Designing a nanobody against a Pandoraea secretion co-chaperone

The surface this nanobody covers is a short, proline-containing loop and the helical stretches on either side. It belongs to a Pandoraea type III secretion system needle protein co-chaperone of the EscE/YscE/SsaE family. All structures and binding effects here are computed, not measured.

Target sequence: MTLRLTRLEDALAVSPDTVSRDVAAKLDRAGRTLDAVLRTPLTPPQHARARTQKQAVTAAQAILESLSRRYSTSYGKLP

Starting nanobody: QVQLVESGGGLVQAGGSLRLSCAASGFTVSSNYMAWYRQAPGKEREWVAAIASDDDLTRYADSVKGRFTISRDNAKNTVYLQMNSLKPEDTAVYYCNVFVDRRGGGYDEYWGQGTQVTVSA

The two are predicted to dock like this:
Amino acid sequence: MTLRLTRLEDALAVSPDTVSRDVAAKLDRAGRTLDAVLRTPLTPPQHARARTQKQAVTAAQAILESLSRRYSTSYGKLP
Amino acid sequence: QVQLVESGGGLVQAGGSLRLSCAASGFTVSSNYMAWYRQAPGKEREWVAAIASDDDLTRYADSVKGRFTISRDNAKNTVYLQMNSLKPEDTAVYYCNVFVDRRGGGYDEYWGQGTQVTVSA
């Protein structure tokens, strides 16, 4: 049994270049928003939550990059 | 290597004042969220104050608002806690704390060794 990670994998399988760019842009905006939040004088629980959210965005960006290579590459398409 | 060194603690009578210093090395205090915590004997460590990374915007625990002021001197790479109107319940070891960004994501947490503040009645 092969489990799909998310609906993202399904979208990347069909339209990898367009979906990759759209998701990457959303993740970049989220990351910049969280960077701005992390510069404010947060309480410890707020700071911990924002750090966790930023780490999740960073991890999602890494996953997207990896999945995008599987479904589309700059060197050519795989069968 | 990241280091935090607290100083300025001591014995003071109730109503008195002390200024604590947290000298930082291995990172820039202006670029990081920094905080003071304290731990009284037999109690859990509690947050006292925080200062924003790029601004001098500050936030305080309710128990110290109006009495304590966190600030920084970027030229000396040092964060301060000015403590006024001290009460016996402020008796604790005071620690400074920072989370430093790693390139590529994630954070490393650092604590100083602490400085003792004792407020006598």

Numbering runs sequentially along each chain, with no antibody scheme. Each step mutates the nanobody and compares it with the parent sequence, the best design up to that point.

Problem 1. What is the predicted net effect on binding of T58W, in CDR2?

Solution. A net loss is predicted. The binder's T58 only grazes target P41, and with tryptophan there the complex cannot be modelled with confidence. The bulky ring may be hard to accommodate beside the loop. The parent sequence stays.

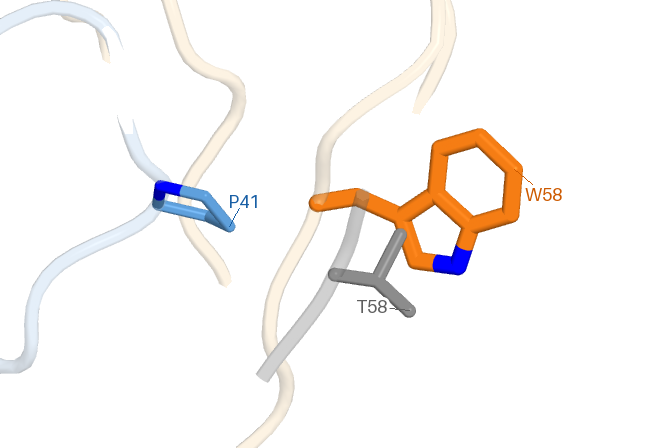
T58W near target P41, with the old side chain gray, the new one orange and target residues blue. These views use one predicted model apiece and draw its polar contacts as dashes; the text follows the consensus of the predictions, so the two can differ.

Problem 2. Predict the outcome of D101E, in CDR3, on complex formation.

Solution. Complex formation is predicted to be favoured. D101 has no stable contact, whereas E101 forms a salt bridge with target K54, probably because its extra methylene brings the charge within reach. Binder Y107 loses its packing on target Q55. D101E is carried forward.

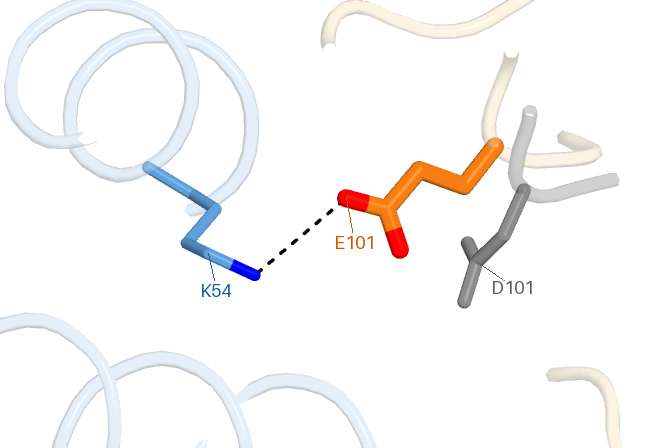
D101E with target K54.

Problem 3. True or false: A52S+S53G+R102S, spanning CDR2 and CDR3, would outperform the parent sequence.

Solution. False, it is predicted to underperform by a wide margin. In the parent, A52 packs against target T40 and P41, while S53 and R102 brush target R39 and Q55, respectively. The variant has no reliable pose. Added polarity at 52 or a floppier CDR2 could be responsible, but the effects cannot be separated. None is kept.

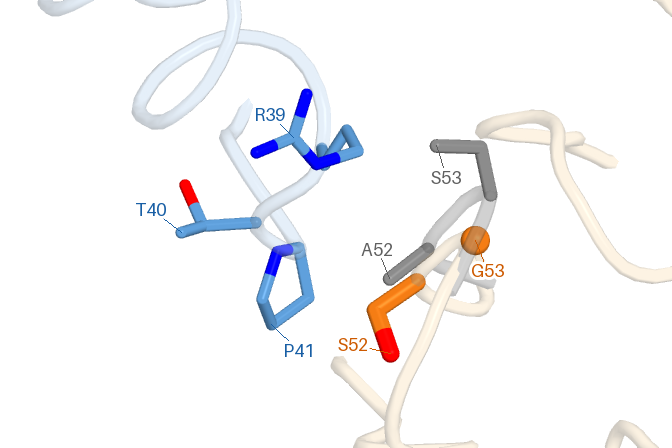
A52S and S53G with target R39, T40 and P41.

Problem 4. Describe the predicted binding consequence of Y33E+A52L+E101D, one mutation in each CDR.

Solution. Decline, and a steep one, with no dependable pose. Y33 lies against target P41, L42 and H47 and hydrogen-bonds to the L42 backbone, a role glutamate is unlikely to fill. Leucine may crowd the spot where A52 meets the loop, and E101D reverses the mutation that reached target K54. Any of these could contribute, and the parent stands.

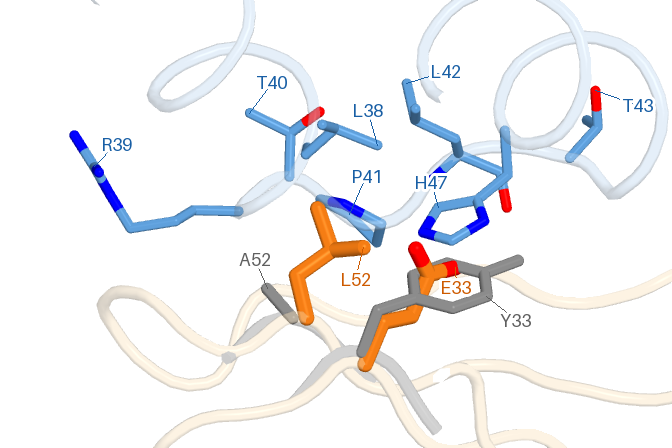
Y33E and A52L, laid onto the earlier design's pose, with target L38 through T43 and H47.

Problem 5. What net effect on binding is expected from Y33D+R59K+F99I, again across all three CDRs?

Solution. A large net loss is expected, and no convincing pose emerges. The variant gives up the rings of Y33 and F99, which both touch target H47, with F99 also meeting R51. It also alters R59, which hydrogen-bonds to the target's P41 backbone and packs on P41 and T43. Losing both rings is a plausible cause, though not an isolated one. The variant is dropped.

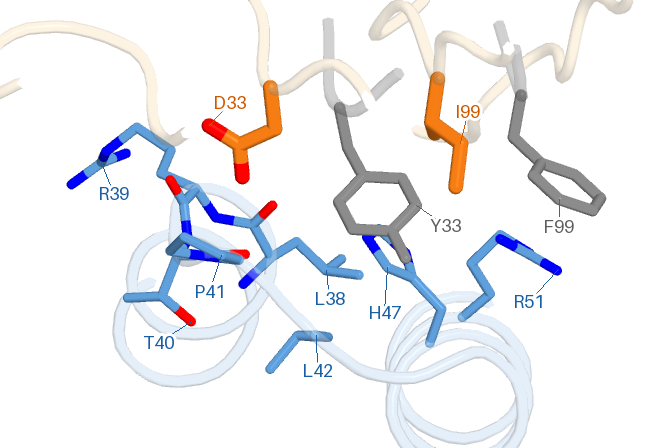
Y33D and F99I with target L38 through L42, H47 and R51.

Problem 6. Predict how L57I, in CDR2, affects complex formation.

Solution. It is predicted to be disfavoured. Both side chains rest on target P41, so the contacts do not explain the difference. Isoleucine branches closer to the backbone, which may suit this position less well. L57 stays.

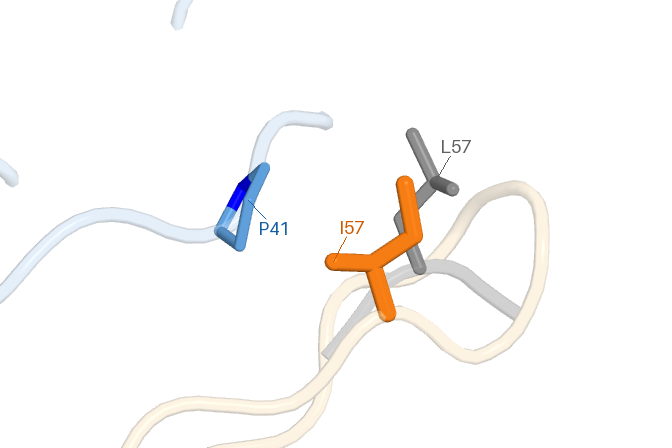
L57I with target P41.

Problem 7. True or false: F99R, in CDR3, would bind the target better than the parent sequence.

Solution. True, as modelled. F99 packs on target H47 and R51. Arginine packs on P44 and H47 and hydrogen-bonds to both H47 and the P44 backbone, so its long chain and polar tip seem to suit the start of this helix.

Elsewhere, binder Y33 gains a hydrogen bond to the target's T43 backbone, R59 gains one to Q46, and E101 packs on R51. Binder Y33 and A52 lose their packing on P41, as does D54 on R39. F99R is carried forward.

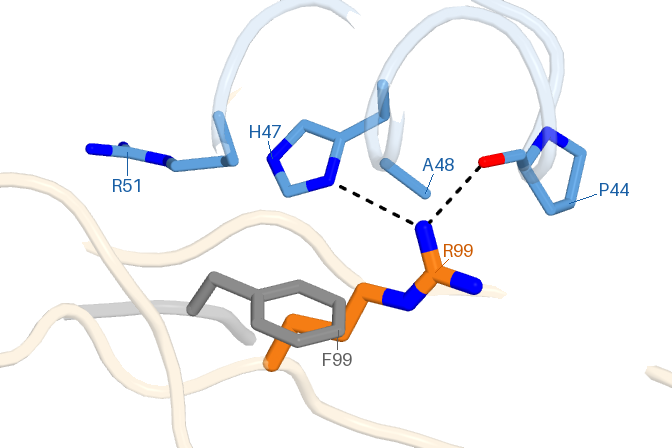
F99R with target P44, H47, A48 and R51.

Problem 8. What is the expected binding consequence of D55S+R59N in CDR2 together with V100I in CDR3?

Solution. Improvement. Binder D55 has no lasting contact, but S55 hydrogen-bonds to the target's R39 backbone. N59 keeps arginine's packing and backbone bond at target P41 while giving up T43 and Q46. Neither residue at 100 steadily touches the target.

Binder S53 gains a bond to the target's L38 backbone and A52 regains P41, while Y33 loses its T43 bond. Small polar side chains may let CDR2 settle against the target's backbone, but no single mutation can be credited. All three are carried forward.

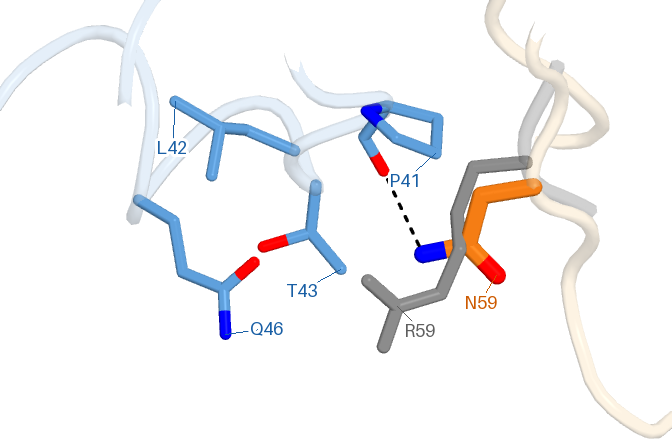
R59N with target P41, L42, T43 and Q46.

Problem 9. What is the predicted net effect on binding of L57M, in CDR2?

Solution. Essentially none. Methionine packs on target P41 as leucine does, suggesting that a flexible hydrophobic chain serves about equally well. The parent keeps L57.

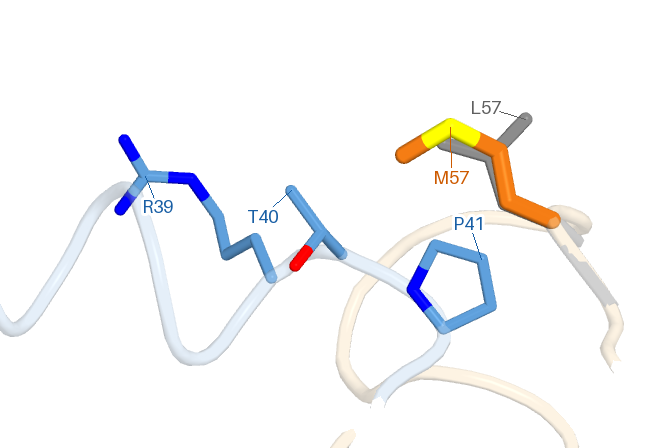
L57M with target R39, T40 and P41.

Problem 10. Predict the outcome of E101V, in CDR3, on complex formation.

Solution. It is predicted to be largely unaffected. In the current parent, E101 makes its salt bridge with target R51 and also packs against it. Valine retains only the packing. New hydrogen bonds, from binder Y33 to the target's T43 backbone and from the G105 backbone to R51, may compensate, although A52 loses P41. The charge appears dispensable in this setting, but E101 stays.

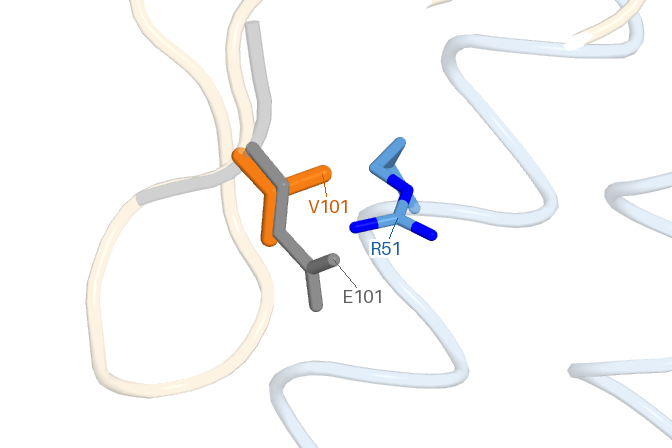
E101V with target R51.

Problem 11. True or false: R99F, in CDR3, would outperform the parent sequence.

Solution. False, it is predicted to underperform. Phenylalanine packs on target H47 and R51 but cannot make arginine's hydrogen bonds to H47 and P44, and the pose shifts. Binder S53 and S55 lose their bonds to the L38 and R39 backbones, and E101 stops packing on R51. Y33 and A50 now pack on target P41, and S53 bonds backbone to backbone with R39, apparently without making up the difference. R99 is retained.

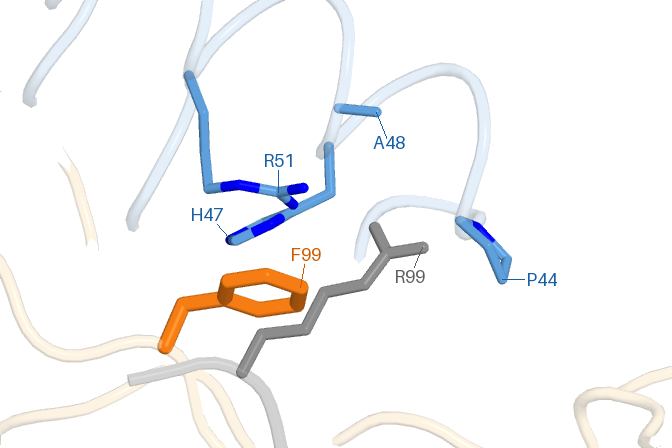
R99F with target P44, H47, A48 and R51.

Problem 12. Give the predicted binding consequence of G106A, in CDR3.

Solution. Negligible. Glycine and alanine both just skim target R51 and Q55, so the added methyl seems neither to help nor to intrude. The parent is unchanged.

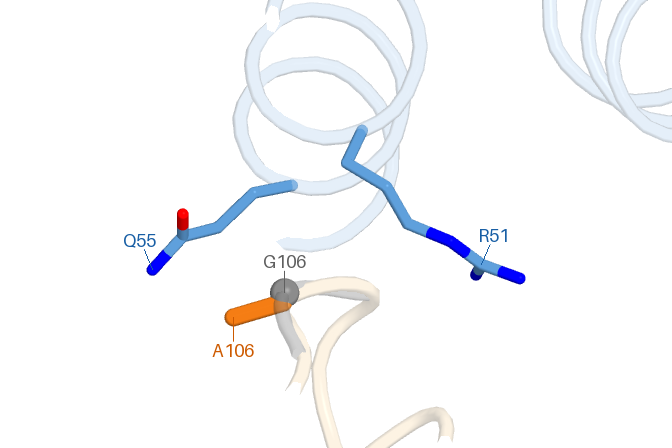
G106A with target R51 and Q55.

Problem 13. What net effect on binding is expected from A52I in CDR2 with G104S+Y107D in CDR3?

Solution. A large net loss is expected. I52 adds target R39 to alanine's contacts with T40 and P41. S104 loses glycine's faint contact with target K54, Q55 and T58. D107 gives up tyrosine's packing on A48, stays against R51, and adds a salt bridge to R51 and a hydrogen bond to Q55.

Binder Y33 gains contacts with T43 and P44, and the R99 backbone bonds to R51. However, S53, S55 and R99 lose their bonds to the target's backbone at L38, R39 and P44. Isoleucine may be wedging CDR2 away, though the other mutations could share the blame. None is kept.

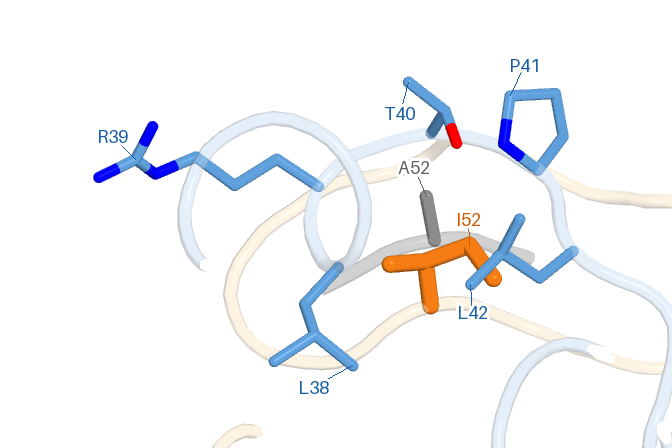
A52I with target L38 through L42.

Problem 14. Predict how Y33Q+N59W+G104Q, one mutation per CDR, affects complex formation.

Solution. It is predicted to be strongly disfavoured, with no trustworthy pose. Glutamine removes the Y33 ring from target L42 and H47, tryptophan replaces N59's compact hydrogen-bonding group at P41, and position 104 gains bulk near the helix. Their separate costs are unknown, and the parent stands.

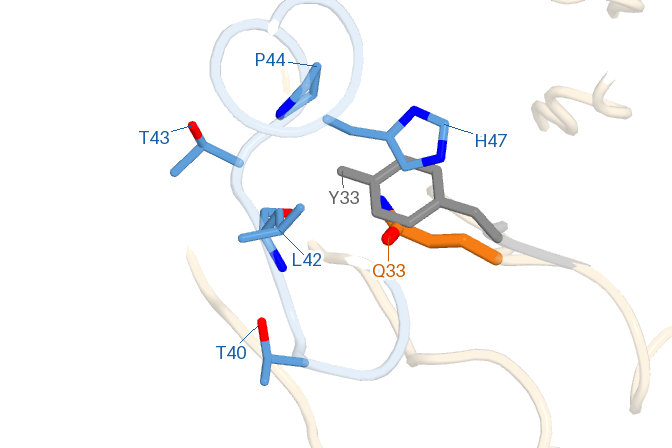
Y33Q, laid onto the earlier design's pose, with target T40, L42, T43, P44 and H47.

Problem 15. True or false: S55D+L57I in CDR2 with E101Y in CDR3 would outperform the parent sequence.

Solution. False, it is predicted to fall far behind, and its pose is uncertain. Aspartate cannot normally donate a hydrogen bond as S55 can to the target's R39 backbone. L57I, at target P41, is already unfavourable alone. Tyrosine puts a large ring where E101 pairs with R51, and since valine is tolerated there, bulk is a likelier concern than lost charge. The variant is dropped.

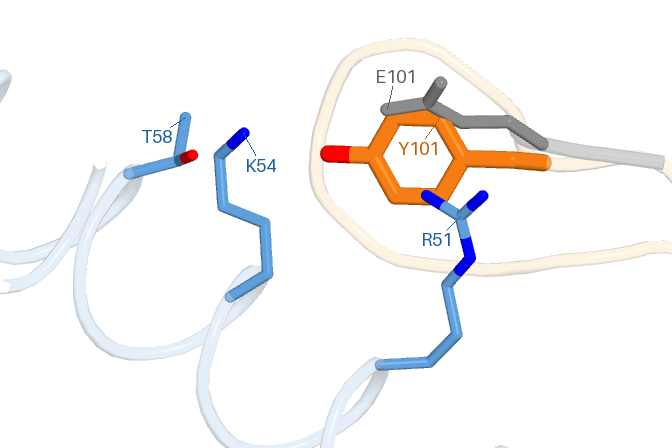
E101Y, laid onto the earlier design's pose, with target R51, K54 and T58.

Problem 16. What is the predicted binding consequence of L57V, in CDR2?

Solution. Decline. Valine packs on target T40 as well as P41, and binder Y33 gains a bond to the T43 backbone, but A52 loses both T40 and P41. Valine and isoleucine both branch at the beta carbon, unlike leucine and methionine, so that shape may be the drawback. L57 stays.

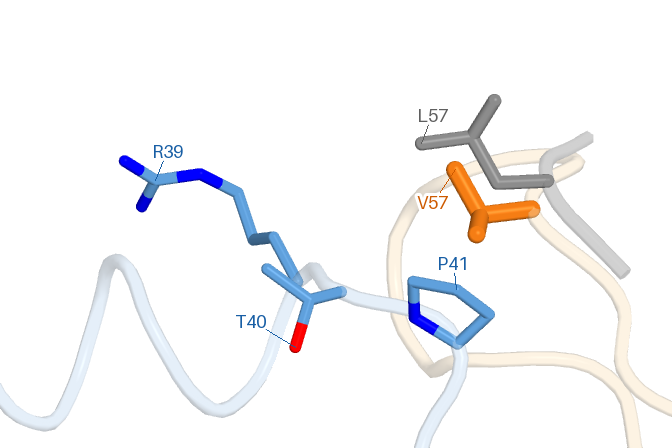
L57V with target R39, T40 and P41.

The best design overall comes from step 8 and carries D55S+R59N+F99R+V100I+D101E. It is predicted to bind far better than the starting nanobody, with moderate confidence in the modelled interface.

Final nanobody: QVQLVESGGGLVQAGGSLRLSCAASGFTVSSNYMAWYRQAPGKEREWVAAIASDSDLTNYADSVKGRFTISRDNAKNTVYLQMNSLKPEDTAVYYCNVRIERRGGGYDEYWGQGTQVTVSA

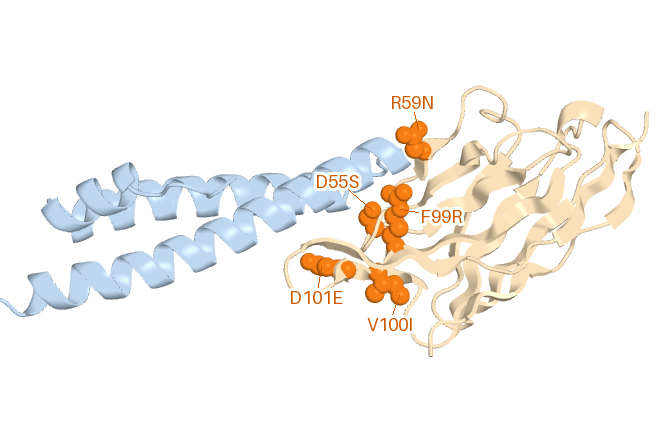
The final complex, with the target pale blue, the binder pale orange and side chains that differ from the start as orange spheres.

Against this target, the predictions favour hydrogen bonds to exposed backbone, supported by close packing. Small polar residues at binder 53, 55 and 59 meet target L38, R39 and P41. Binder A52 and a leucine or methionine at 57 cover P41, while framework Y37 and W47 rest on P44. Y33 bonds to the L42 backbone and packs on H47, and arginine is preferred over phenylalanine at 99, where it engages P44 and H47. Beside target R51, binder 101 accepts glutamate or valine, and Y107 supplies further packing.

The predictions argue against beta-branched residues at binder 57 and tryptophan at 58. They also discourage replacing Y33 or A52, although that evidence comes only from combined mutations.